Mutating a nanobody against a bacterial SnoaL-like domain-containing protein

Target sequence: MNTSDNKALVQHIHAELDKGNGQAFIDSLADDASWTLEGTTPWSRTYAGKEAIRDELIKPLFAQFAAPYASKTERIIAEDDRVVVLFSGDVPTKAGKRYNNRYCYVYRLEGGKVKELTEYFDTALVQQALEAPPAAAHAG

Starting nanobody sequence: QLQLVESGGGLVQAGGSMRLSCAASGTIGKLVVGWHRQAPGKQRELVAKIIFDVPIYDDSVKGRFTISRDNTKNTVYLQMNSLKVEDTAVYYCAARGLDLDNYDYWGQGTQVTVSS

The site covers the target's N-terminal M1 and N2, helix residues S4, D5, A8, L9, Q11 and H12, and loop residues G111 and G112. Numbering runs sequentially along each chain and follows no antibody scheme. All structures and binding outcomes here are computed predictions, not measurements.

At the start, binder K49 in CDR2 and R96 in CDR3 form salt bridges with target D5. CDR2 residues I51, F52, V54 and I56 lie along the helix, while D53 hydrogen-bonds to target H12 and sits near the like charge of target E16. In CDR3, L98 and D101 meet target M1, and D99 rests against target G111.

I51Y, in CDR2, is predicted to reduce binding sharply relative to the starting design. The isoleucine sits against target D5 and A8, whereas the tyrosine candidate has no reliable bound structure. The larger ring may be hard to accommodate in this version of the interface.

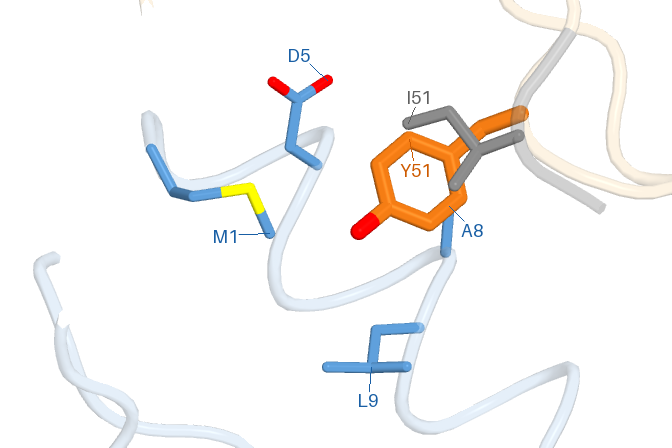
I51Y, with the old side chain in gray, the new one in orange, and target M1, D5, A8 and L9 in blue. The close-ups each come from a single predicted structure, whose polar contacts are dashed; the text goes by what most predictions agree on, which may be fewer bonds.

For D104T, in CDR3, the computed consequence for complex formation is a gain. Neither side chain keeps a contact with the target, so the contacts do not explain it, though removing a negative charge could act indirectly. D104T is carried forward.

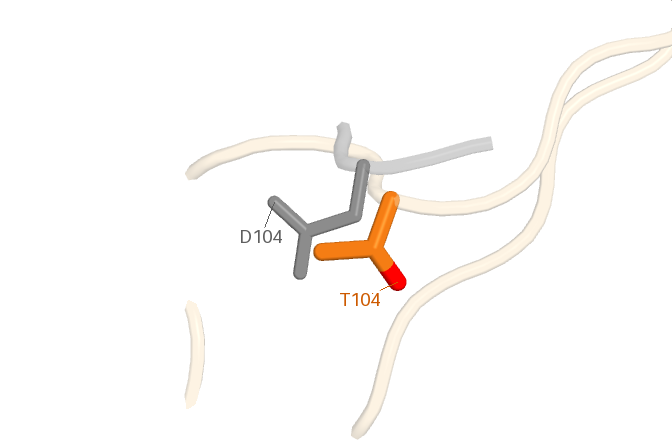
D104T, with no target residue near enough to be drawn.

The predicted effect of R96K on affinity is beneficial. Lysine preserves the salt bridge to target D5, and binder K49 gains a hydrogen bond to target S4. Lysine's more compact charged group may let the neighbouring loops settle better around D5. This candidate becomes the best design so far.

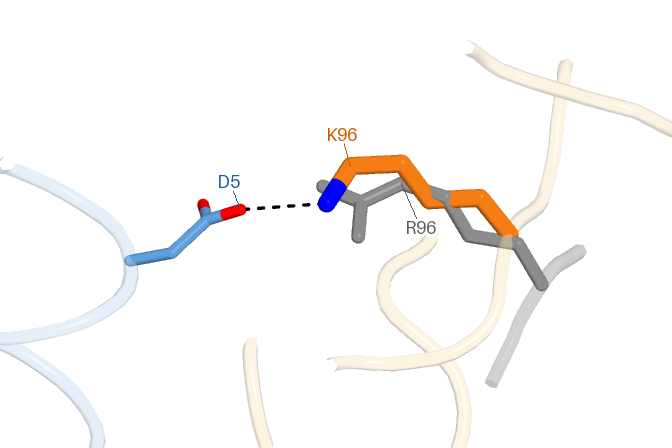
R96K beside target D5.

With G29S/K96R/N102D/Y103F, the binder is expected to bind less tightly. Binder positions 29, 102 and 103 make no lasting target contact before or after, and R96 still pairs with target D5. However, binder K49 loses its bond to target S4, and binder D99 leaves target G111. This fits a reversal of the R96K gain, although the other mutations may contribute.

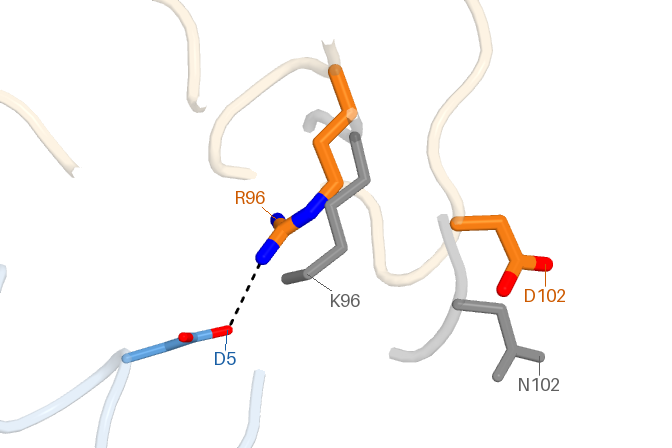
K96R and N102D, shown with target D5.

F52Y greatly reduces modelled binding relative to the best design so far. Both rings lie against target L9 and H12, so the contacts leave the loss unexplained. The only chemical addition is a hydroxyl, which may be awkward to place in this setting.

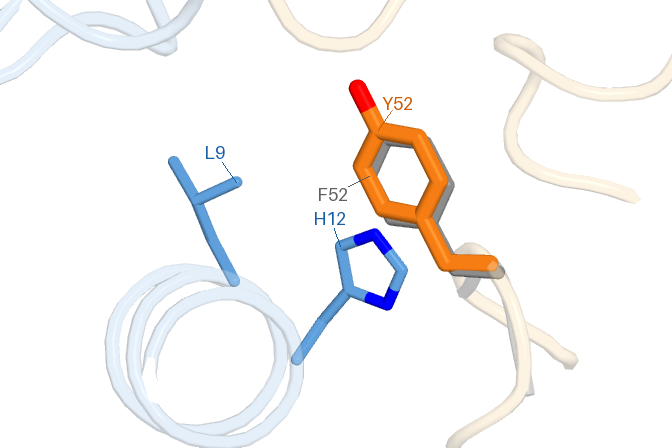
F52Y beside target L9 and H12.

For I51W/F52Y, the predicted consequence is a large loss of binding. Binder I51 touches target A8 and F52 covers target L9 and H12, but the mutated nanobody cannot be placed with confidence. Tryptophan may crowd the helix, yet F52Y alone already causes a large loss.

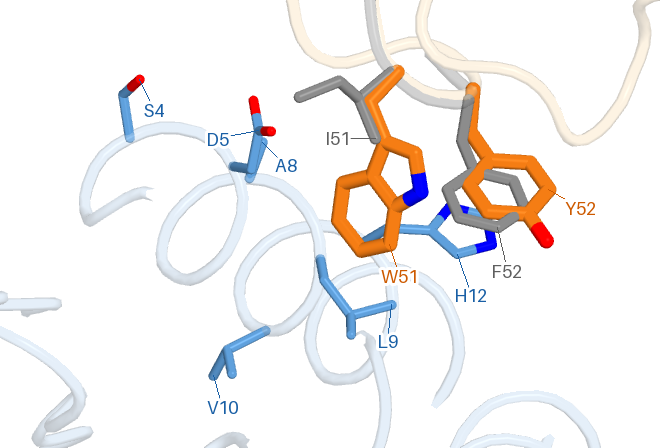
I51W/F52Y laid onto the earlier design's pose, with target S4, D5, A8, L9 and H12.

The computed effect of I51Y/F52Y/I56V/D99E on affinity is favorable. Y51 extends beyond target A8 to L9 and H12, while Y52 keeps H12 and gives up L9. The shorter V56 only grazes target S4, and E99 stays against target G111. Binder L98 also picks up target D5 and L9, and binder D53 is no longer close to the like charge of target E16.

Each tyrosine alone is strongly unfavorable in an earlier design, so context evidently matters. The two rings may share the helix surface differently here, but no single mutation can take the credit. All four are carried forward.

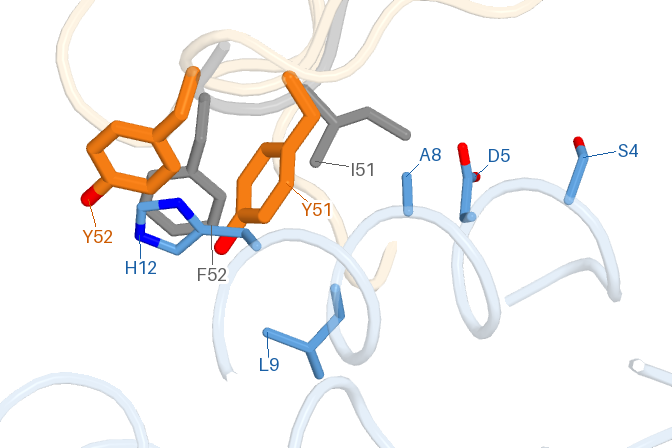
I51Y and F52Y, shown with target S4, D5, A8, L9 and H12.

With Y52K, the binder is expected to bind far less tightly. The tyrosine rests on target H12, and its replacement leaves no dependable model of the complex. A flexible, charged chain may be a poor substitute for the flat ring in this background.

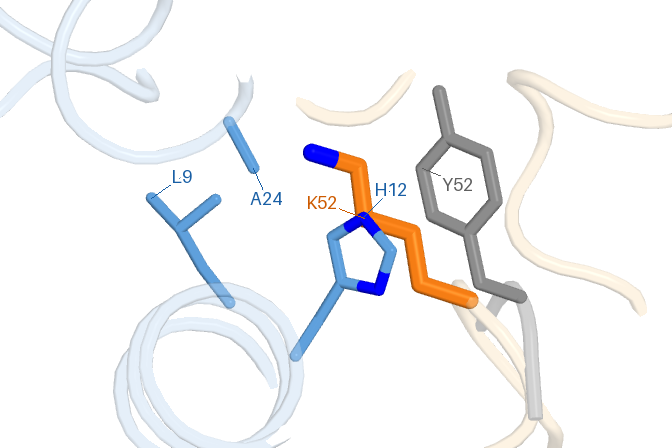
Y52K laid onto the earlier design's pose, with target L9, H12 and A24.

Y52T/L98F is predicted to weaken binding severely. Before the change, Y52 contacts target H12 and L98 fits against target M1, D5 and L9; afterwards the binding geometry is uncertain. Threonine may lack reach, or phenylalanine may be too bulky for the leucine's place, and this candidate cannot separate the two.

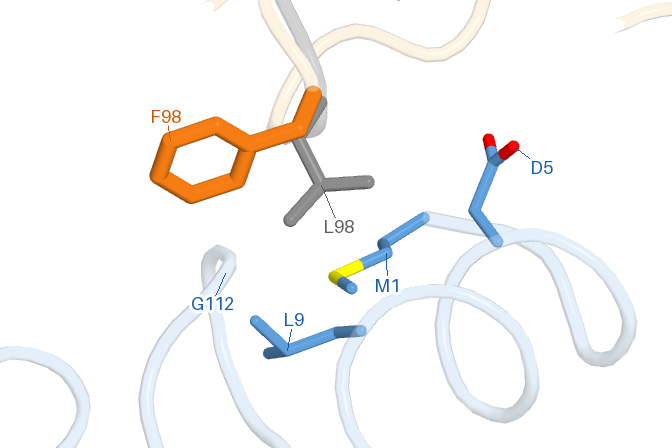
L98F laid onto the earlier design's pose, with target M1, D5, L9 and G112.

For Y51I/K96R/E99D/N102D, the modelled consequence for complex formation is a large loss. I51 touches target D5 and A8, giving up the tyrosine's reach to L9 and H12. R96 keeps the salt bridge, D99 stays on target G111, and position 102 still has no stable contact. Binder L98 loses target D5, while binder D53 regains a hydrogen bond to target H12 along with its proximity to E16. Reduced packing and renewed repulsion plausibly outweigh that bond.

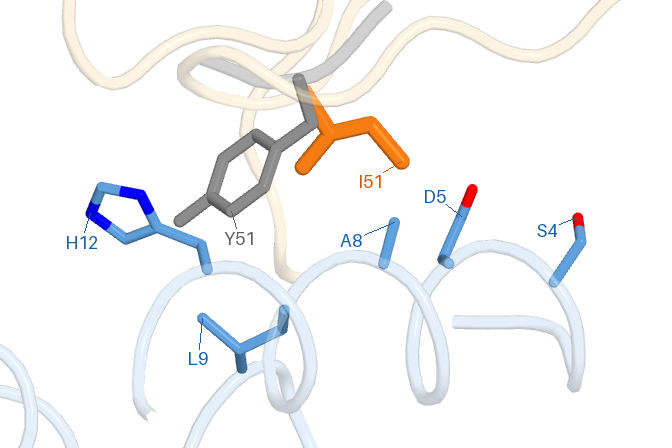
Y51I beside target S4, D5, A8, L9 and H12.

The expected effect of P55T/E99K on affinity is strongly detrimental. Position 55 has no persistent target contact in either form, and K99 lies against target G111 as E99 does, so the contacts offer no explanation. Losing proline could loosen CDR2, or the charge reversal could disturb CDR3.

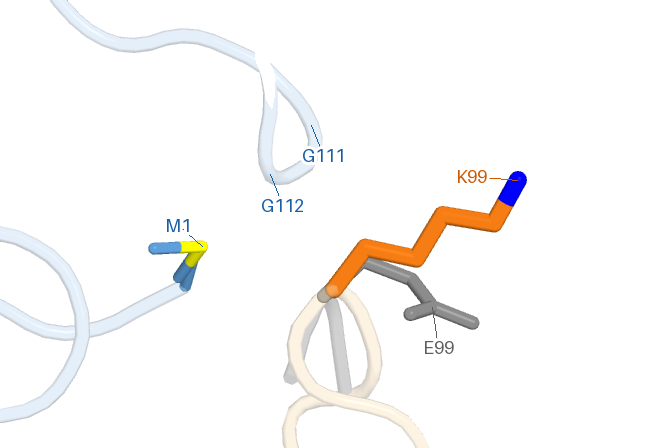
E99K beside target M1, G111 and G112.

With K49V/L98Y/L100W/D101N, the binder is expected to bind much less tightly, and no trustworthy pose emerges. Valine cannot reproduce K49's salt bridge to target D5 or its hydrogen bond to S4. Large rings replace L98, which sits against target M1, D5 and L9, and L100, which just brushes D5. D101N alters the residue bonded to the backbone of target M1. Lost polar anchoring and crowding are both plausible causes.

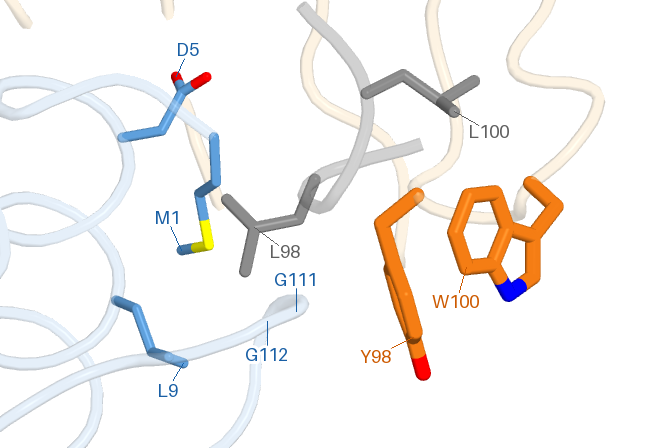
L100W and L98Y laid onto the earlier design's pose, with target M1, D5, L9, G111 and G112.

Y52K/E99G improves predicted binding over the best design so far. K52 keeps the contact with target H12, and position 99 trades packing against target G111 for a hydrogen bond from its own backbone to target D5. Binder L98 gains target G112, while binder Y51 loses target H12.

Y52K alone is a large loss in the same background, so E99G is what makes the difference. Glycine's flexibility may let the CDR3 backbone turn toward D5. Whether lysine is better than tyrosine alongside G99 remains untested. Both mutations are carried forward.

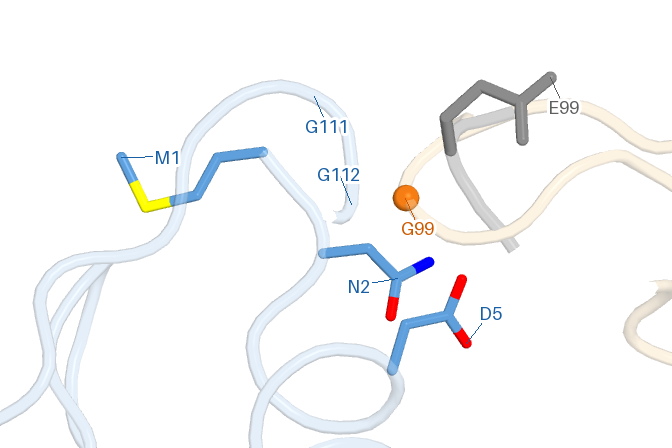
E99G beside target M1, N2, D5, G111 and G112.

For G99K, the computed consequence is a steep loss of binding. G99 bonds through its backbone to target D5, whereas the lysine candidate has no well-defined bound arrangement. Adding a long, positive side chain may obstruct that close approach or disfavor the loop shape it requires.

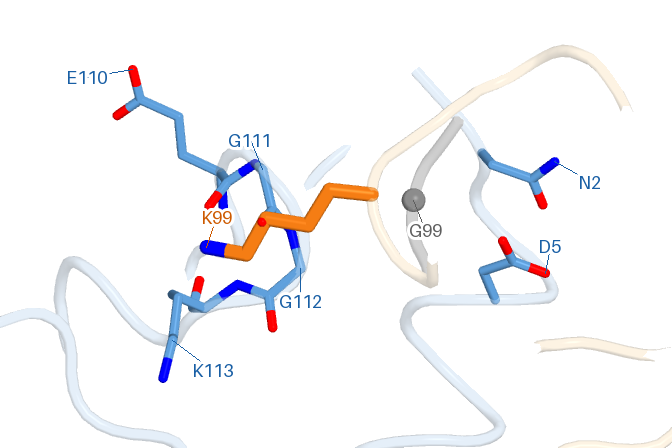
G99K laid onto the earlier design's pose, with target N2, D5, E110, G111, G112 and K113.

The predicted effect of V56A/L98T/G99V/L100S on affinity is very unfavorable, and the complex cannot be modelled reliably. V56 only skims target S4, but L98 contacts target D5, L9 and G112, and the backbones of G99 and L100 bond to target D5 and N2, respectively. Replacing the leucines with small polar residues and stiffening position 99 could undo both packing and hydrogen bonding, though no mutation is isolated.

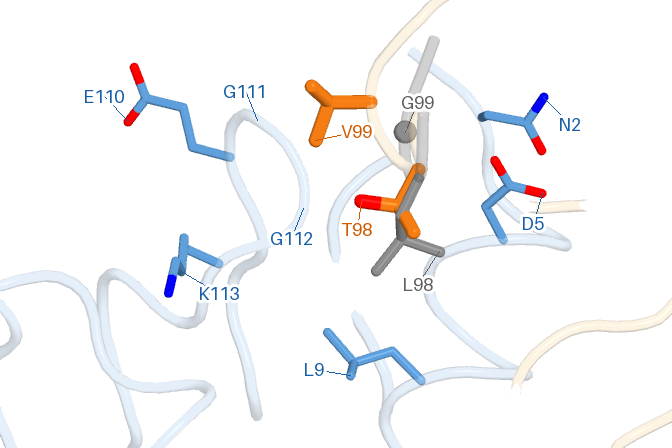
L98T and G99V laid onto the earlier design's pose, with target residues including N2, D5, L9, G111 and G112.

With G29S, the binder is expected to bind about as tightly as before. This CDR1 position has no regular contact with the target as either glycine or serine, which fits the neutral result. G29 is retained.

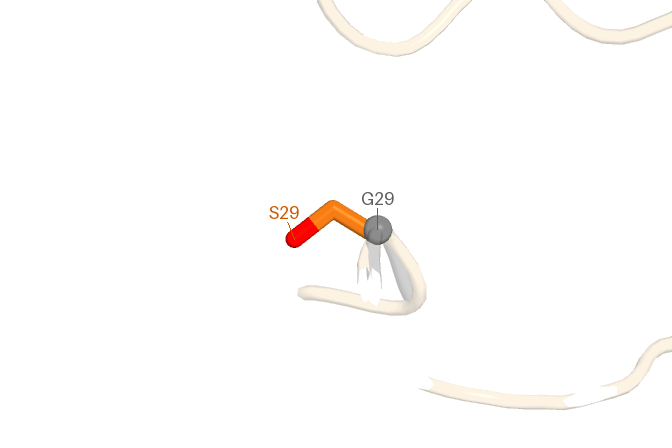
G29S, with no target residue close enough to appear.

The best design overall is the Y52K/E99G candidate, which differs from the start by I51Y/F52K/I56V/R96K/D99G/D104T. Its predicted binding is far better than that of the starting nanobody, and its interface is modelled with confidence.

Final nanobody sequence: QLQLVESGGGLVQAGGSMRLSCAASGTIGKLVVGWHRQAPGKQRELVAKIYKDVPVYDDSVKGRFTISRDNTKNTVYLQMNSLKVEDTAVYYCAAKGLGLDNYTYWGQGTQVTVSS

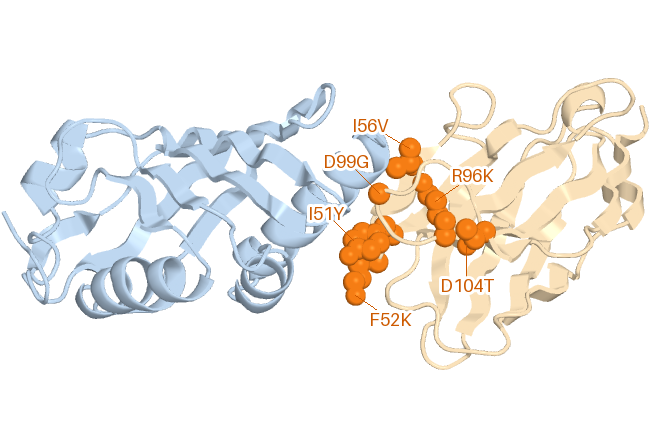
The whole final complex, with the target in pale blue, the binder in pale orange, and side chains that differ from the start as orange spheres.

The predictions favor a binder that surrounds target D5 with polar partners: lysines at 49 and 96 for salt bridges, and glycine at 99 for a backbone hydrogen bond. Lysine is preferred to arginine at 96. Further hydrogen bonds hold the target's N-terminus, running from binder K49 to N2 and S4, from the binder L100 backbone to N2, and from binder D101 to the backbone of M1.

Beside this polar centre, they favor close packing along the helix. Binder Y51 covers target A8 and L9, V54 meets target A8, Q11 and H12, and L98 spans target D5, L9 and G112. Position 52 contacts target H12 with either a ring or a long lysine chain. The choices at 51 and 52 depend on their surroundings, since Y51 is favored only in combination and K52 only alongside G99. Away from the contacts, threonine is preferred to aspartate at 104.

The predictions argue against lysine at 99, against combinations that replace K49 or L98, and against moving a favored residue at 51 or 52 into another design without the mutations that accompany it.